Designing a minibinder against ribonuclease P protein subunit p14

Target, ribonuclease P protein subunit p14 from Gadoidei: MQPAIFERVVVKNSPVYQYMKVSLVLEHVQTKLTAVELKHLITTGLKSLYGEVGAAFPFDLLTFEEDTLTAVLRVYSRGLVRLWSSLTLLGFFQQQRCAFRVLQVSPYLLSLTGNSRDLTLD

Starting binder, 68 residues: GSSDSDETELRVLEIEIRELQRALAIIIEEALRPDDEEIRKALVELAKRLMERLEEDKEELEKWRESQ

The site spans strands, loops and helices of the target. The binder's first helix runs past target Glu27 and Arg97, both in loops, crosses strand residues Val25 and Cys98 to Val102, and reaches helical residues Trp84 and Thr88. Its second helix covers target Leu49, Ser85 and Leu89. Nothing here comes from a binding experiment: all structures and outcomes are computed.

Each candidate is made from the current lead, initially the starting binder, and compared with it. Replacements carry forward only where stated.

1. In p.Thr8Leu + p.Val12Ile, both replacements fall early in the first helix, where Thr8 rests on target Glu27 and Val12 on target Arg97, Cys98 and Ala99. As a result of the pair, predicted affinity decreases sharply. No reliable bound arrangement emerges. Added bulk may be responsible, but neither replacement can be singled out.

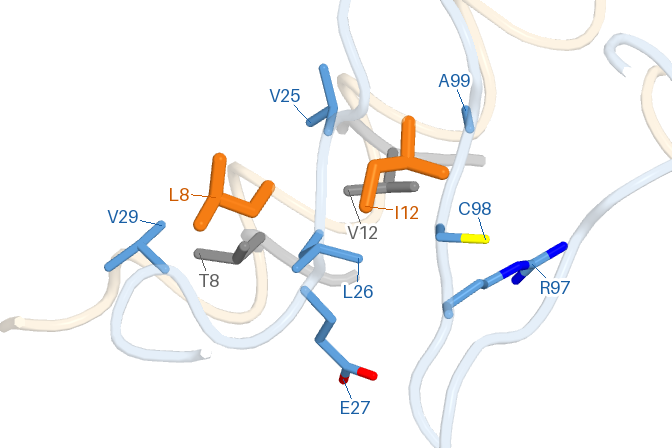
Binder p.Thr8Leu + p.Val12Ile near target Glu27, Arg97 and Cys98, with old side chains gray, new ones orange and target residues blue. These views use one predicted model apiece and draw its polar contacts as dashes; some don't hold up in repeat predictions, and the text doesn't count them.

2. The candidate p.Ser5Gln + p.Arg33Trp replaces a serine that hydrogen-bonds to target Glu27 and an arginine with no lasting target contact. Following these changes, the binder is expected to bind about as tightly as the current lead. Gln5 only grazes target Glu27 and His28, Trp33 finds no partner, and binder Glu9 stops packing against target Arg97. The serine's hydrogen bond appears dispensable.

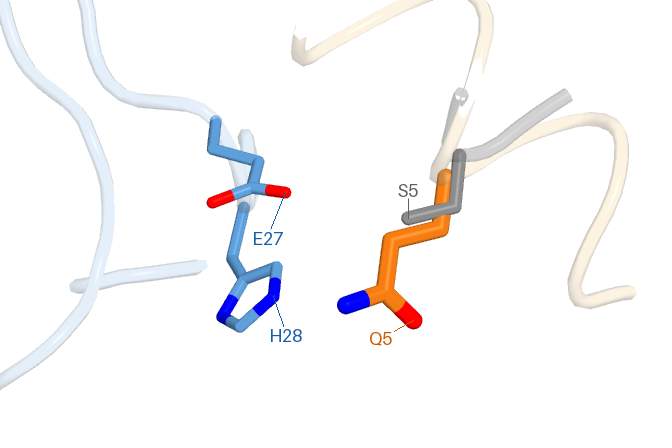
Binder p.Ser5Gln beside target Glu27 and His28.

3. With p.Leu13Val + p.Leu46Val, each helix has a leucine shortened. Leu13 lies against target Arg97, and Leu46 against target Leu49 and Ser85. The short version: likely no change in binding. Val13 keeps its contact, while Val46 meets target Leu49 and Tyr50. Elsewhere, binder Ile27 reaches target Ser85, binder Glu30 reaches target Val81, and binder Asp57 pairs with target Arg97. Smaller hydrophobic residues seem sufficient here.

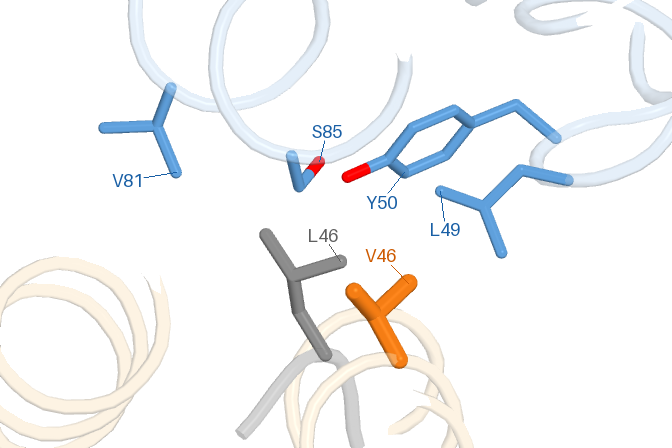
Binder p.Leu46Val among target Leu49, Tyr50, Val81 and Ser85.

4. Two glutamates change in p.Glu19Ile + p.Glu60Asp. Glu19, midway along the first helix, leans on target Arg101 and hydrogen-bonds to the backbone of target Val102; Glu60, in the second, forms a salt bridge with target Arg97. Next to the current lead, this variant is predicted to bind far worse. It cannot be placed with confidence. Isoleucine has no side-chain group to make the hydrogen bond and aspartate has less reach, so either could contribute.

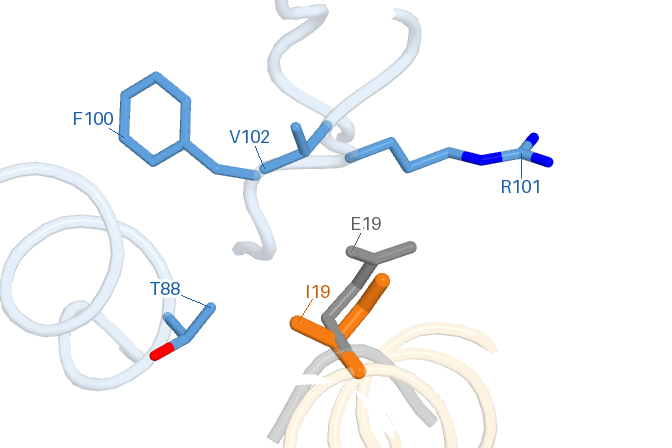
Binder p.Glu19Ile, overlaid on the earlier pose, near target Arg101 and Val102.

5. The binder is altered by p.Glu19Ile + p.Glu29Asp, replacing the partner of target Arg101 and Val102 along with a first-helix glutamate that just brushes target Phe6 and Val10. Its modelled grip is thereby greatly loosened. Again no dependable complex results, and suspicion falls on the replacement shared with candidate 4.

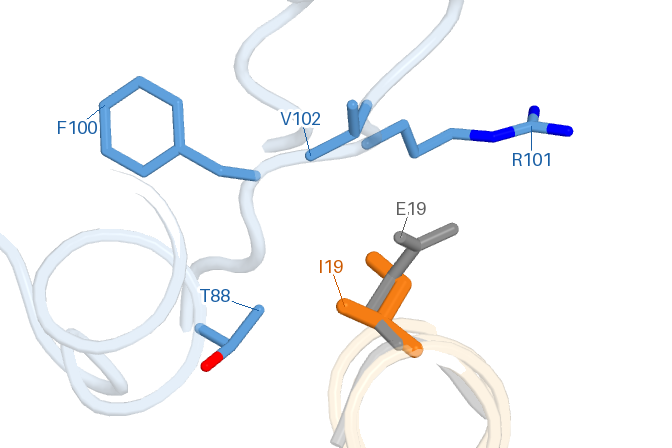
Binder p.Glu19Ile, superposed on the earlier pose, with target Thr88 and Phe100 to Val102.

6. A single replacement, p.Glu19Thr, puts a short polar residue where the glutamate meets target Arg101 and Val102. As a result, computed affinity drops steeply. The binding position becomes uncertain, and this time the loss belongs to position 19 alone. Threonine probably lacks the length and the carboxylate needed to engage the target's backbone.

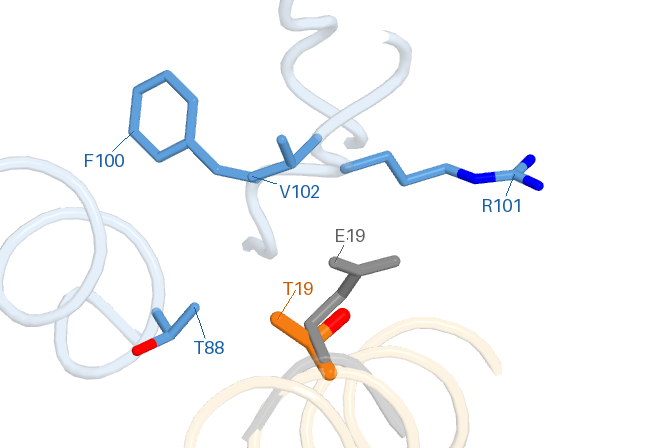
Binder p.Glu19Thr, overlaid on the earlier pose, near target Arg101 and Val102.

7. In p.Glu19Asp + p.Glu30Ala, the acid facing target Arg101 and Val102 is shortened, and a glutamate that skims target Val10 and Val81 is trimmed. Following this pair, the binder is expected to bind much less tightly. No trustworthy placement is found. The alanine's share is unknown, but the result suggests that position 19 needs reach as well as charge.

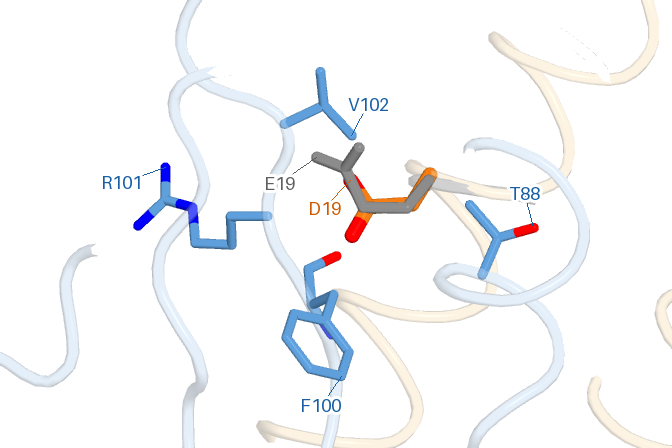
Binder p.Glu19Asp, laid onto the earlier pose, beside target Phe100, Arg101 and Val102.

8. The replacement p.Ala25Gly removes a first-helix methyl group that makes no consistent target contact. In short, binding is likely unchanged. Gly25 is equally uninvolved. Glycine tends to destabilize helices, but any such cost seems small here.

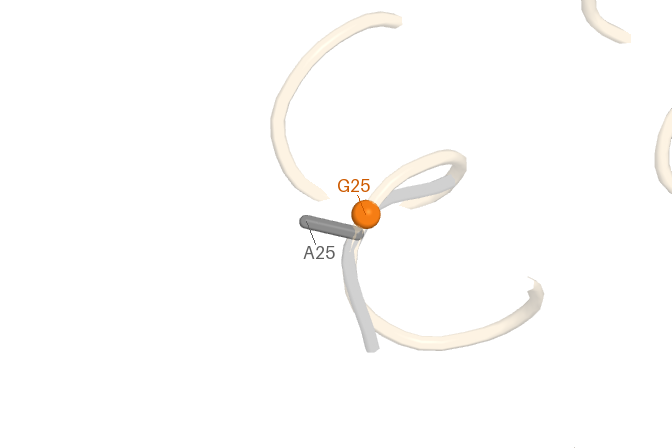
Binder p.Ala25Gly, with no target residue near enough to draw.

9. The candidate p.Glu9Ala + p.Glu19Arg removes two acids. Glu9 touches target Glu27, a like charge, and forms a salt bridge with target Arg97; Glu19 holds target Arg101 and Val102. Next to the current lead, the variant is predicted to bind far worse. It has no well-defined bound position. Arginine would bring positive charge beside target Arg101, although losing Glu19, as in candidate 6, is probably explanation enough.

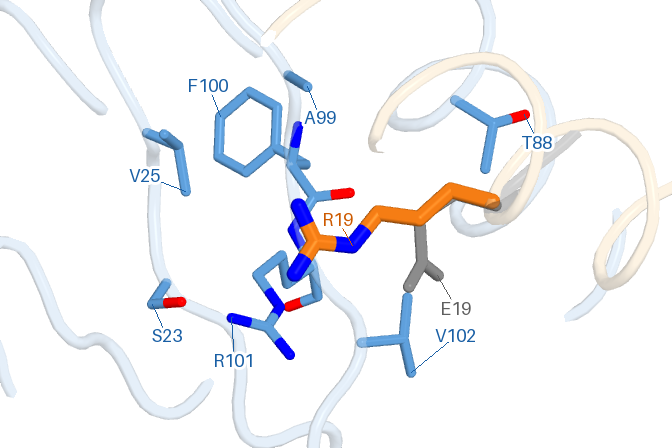
Binder p.Glu19Arg, overlaid on the earlier pose, near target Val25, Arg101 and Val102.

10. The binder is altered by p.Val12Met + p.Leu13Asp, at two residues that contact target Arg97, with Val12 also covering target Cys98 and Ala99. Its predicted grip is thereby loosened severely. There is no reliable complex to inspect. Methionine may fit poorly, or aspartate may spoil a hydrophobic patch; the effects are not separated.

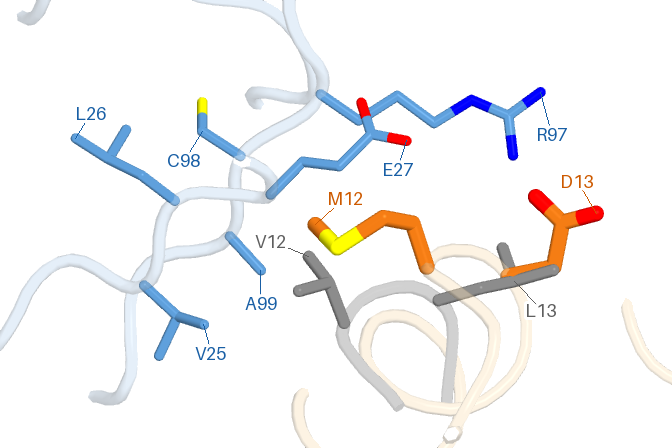
Binder p.Val12Met + p.Leu13Asp near target Glu27, Arg97, Cys98 and Ala99.

11. With p.Glu9Leu, a neutral side chain replaces the acid lying between target Glu27 and Arg97. The short version: likely better binding, and this becomes the current lead. Leu9 packs against both residues, and binder Asp57 gains a salt bridge to target Arg97. Binder Ser5 loses its hydrogen bond, and binder Val12 leaves target Ala99. Relief of repulsion from target Glu27 plausibly outweighs these losses and that of the old salt bridge.

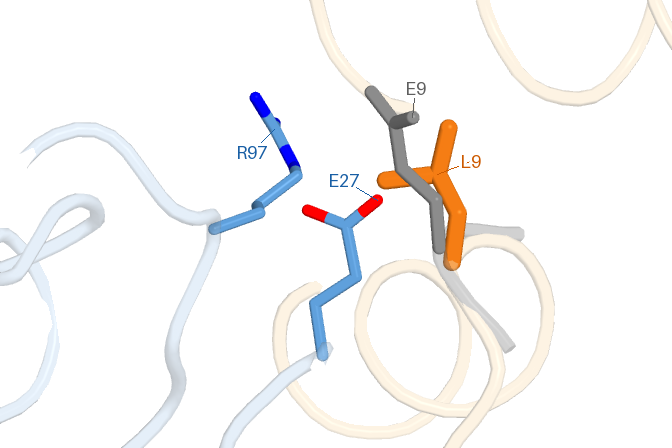
Binder p.Glu9Leu with target Glu27 and Arg97.

12. In the second helix, p.Leu50Ala cuts back a side chain seated against target Leu89. As a result, predicted affinity decreases. Ala50 scarcely reaches that leucine, and a new contact between binder Glu30 and target Val81 does not compensate. Lost hydrophobic packing is the likely cause.

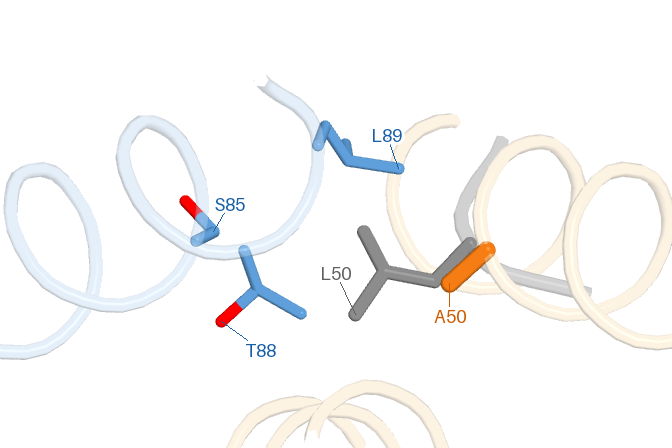
Binder p.Leu50Ala near target Ser85, Thr88 and Leu89.

13. The pair p.Val12Ile + p.Glu16Arg enlarges the valine touching target Arg97 and Cys98 and reverses the charge of a glutamate salt-bridged to that arginine. Following these replacements, the binder is expected to bind more tightly, and both carry forward. Ile12 adds contacts with target Leu26 and Glu27. Arg16 lies against target Gly91 and hydrogen-bonds to the backbones of target Gly91 and Cys98. Together these gains apparently outweigh the like charge near target Arg97, the loss of binder Asp57's salt bridge, and binder Leu9's departure from target Glu27. Neither replacement earns sole credit, though isoleucine, also present in candidate 1, evidently can fit.

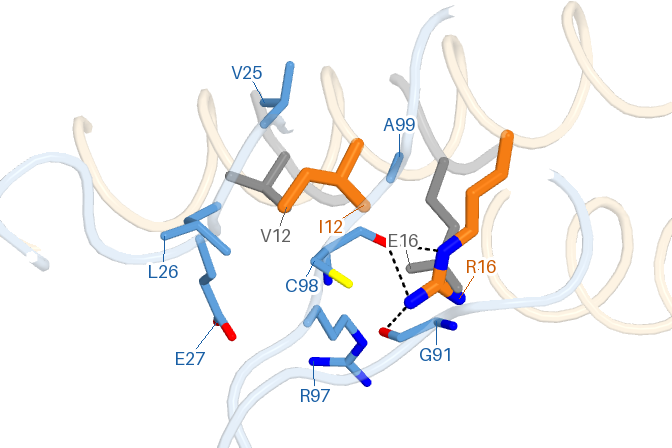
Binder p.Val12Ile + p.Glu16Arg among target Leu26, Glu27, Gly91, Arg97 and Cys98.

14. Further along the first helix, p.Ala23Asn + p.Ile26Val changes residues resting on target Thr88 and Trp84, respectively. Next to the current lead, the variant is predicted to bind about equally well. Both new side chains touch target Trp84, and Asn23 hydrogen-bonds to target Ser85. The cost of taking an amide out of water may cancel that bond's benefit.

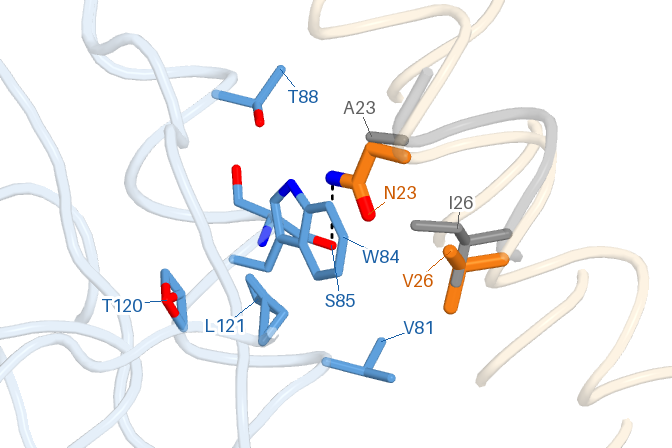
Binder p.Ala23Asn + p.Ile26Val beside target Trp84, Ser85 and Thr88.

15. The binder is altered by p.Leu20Asp, at a first-helix leucine that covers target Thr88. Its modelled grip is thereby loosened. Asp20 makes only glancing contact with the threonine, suggesting that a short, charged side chain cannot supply the packing needed here.

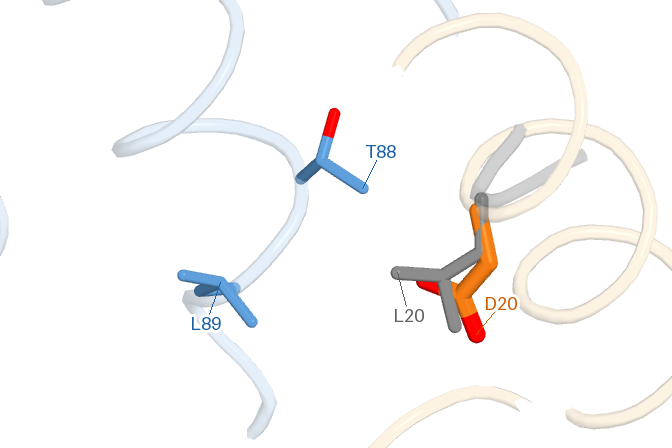
Binder p.Leu20Asp near target Thr88 and Leu89.

16. In p.Ile27Val + p.Ala42Glu, the isoleucine has no stable target contact in the current lead, while the second-helix alanine sits against target Ile5 and Phe6. As a result of the pair, predicted affinity increases, and both carry forward. Val27 lightly brushes target Val81 and Ser85. Glu42 packs against and hydrogen-bonds to target Tyr50, and forms a salt bridge with target Arg82. These contacts suggest a reason for the gain, but neither replacement is tested alone.

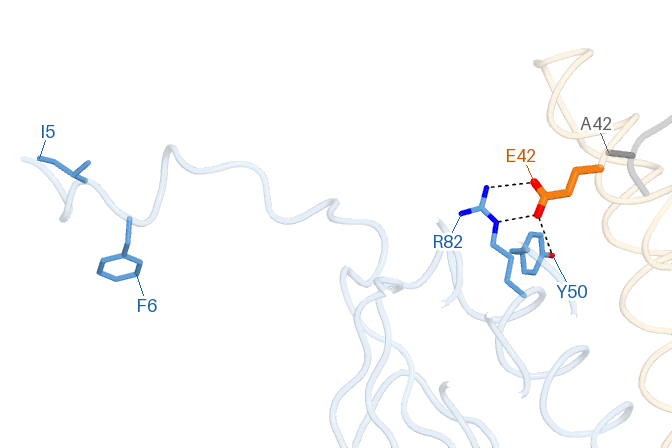
Binder p.Ala42Glu with target Ile5, Phe6, Tyr50 and Arg82.

17. On its own, p.Ala23Asn replaces the alanine lying against target Thr88. Following it, the binder is expected to bind about as tightly as the current lead. Asn23 touches target Trp84, Ser85 and Thr88 and hydrogen-bonds to the last two. As before, the new bonds may merely replace bonds to water.

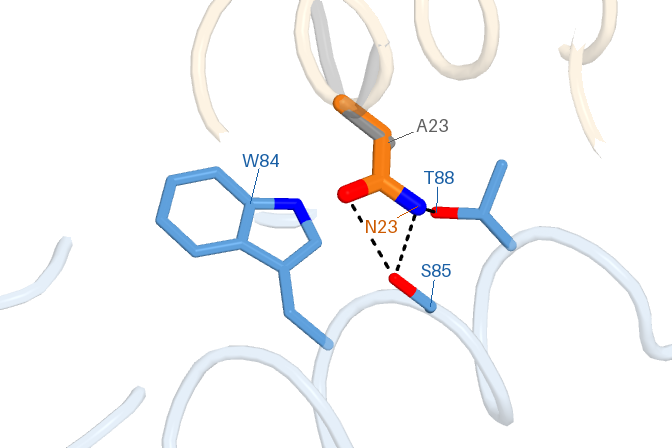
Binder p.Ala23Asn beside target Trp84, Ser85 and Thr88.

18. The replacement p.Ile26Val takes one carbon from the side chain that meets target Trp84. The short version: likely no change in binding. Val26 retains the contact, so the extra carbon seems to add little.

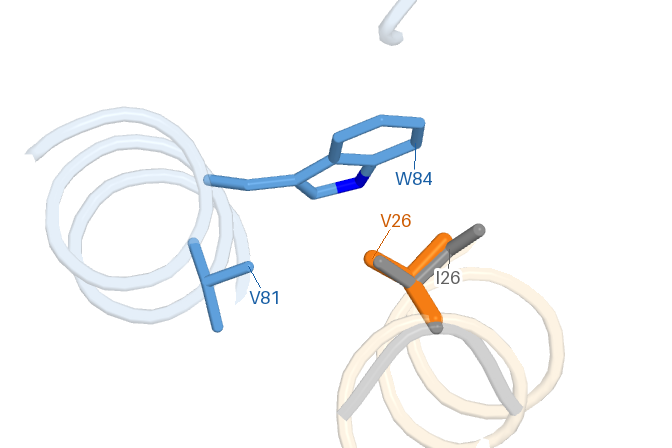
Binder p.Ile26Val near target Val81 and Trp84.

19. With p.Ile12Glu, an acid replaces the isoleucine, which in the current lead nestles against target Val25 and Cys98. Next to that lead, the variant is predicted to bind far worse. Glu12 instead contacts target Leu26 and Glu27, hydrogen-bonding to the latter's backbone. One polar bond probably cannot repay the lost hydrophobic packing on the strands.

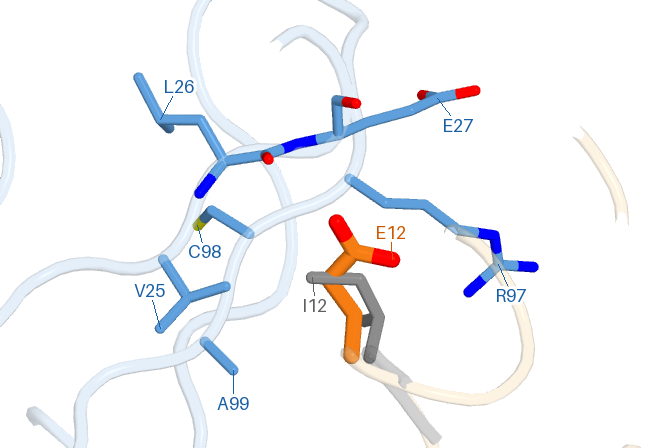
Binder p.Ile12Glu among target Val25, Leu26, Glu27 and Cys98.

The best design overall is candidate 16, carrying p.Glu9Leu + p.Val12Ile + p.Glu16Arg + p.Ile27Val + p.Ala42Glu. It is predicted to bind far better than the starting binder, and its interface is modelled with confidence.

Final binder: GSSDSDETLLRILEIRIRELQRALAIVIEEALRPDDEEIRKELVELAKRLMERLEEDKEELEKWRESQ

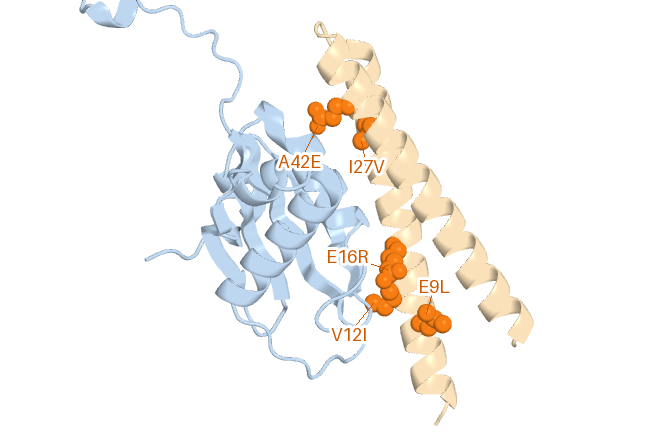
The whole final complex, with the target pale blue, the binder pale orange and side chains that differ from the start as orange spheres.

Against this target, the predictions favor glutamate at binder position 19, reaching target Arg101 and the Val102 backbone. They favor hydrophobic side chains at several binder positions: Leu9 by target Arg97, Ile12 on target Val25 and Cys98, Leu20 on target Thr88, and Leu50 on target Leu89. Binder Arg16, bonded to the target backbone at Gly91 and Cys98, and binder Glu42, facing target Tyr50 and Arg82, each belong to a favored pair of replacements. Binder Arg22, Arg53 and Glu60 add polar links to target Val102, Leu89 and Arg97, respectively, though their individual worth is untested.

The predictions tolerate valine at binder positions 26 and 46 and give no reward for extra hydrogen bonds at 23. They disfavor acids at binder positions 9, 12 and 20, trimming Leu50 to alanine, and every candidate that gives up Glu19.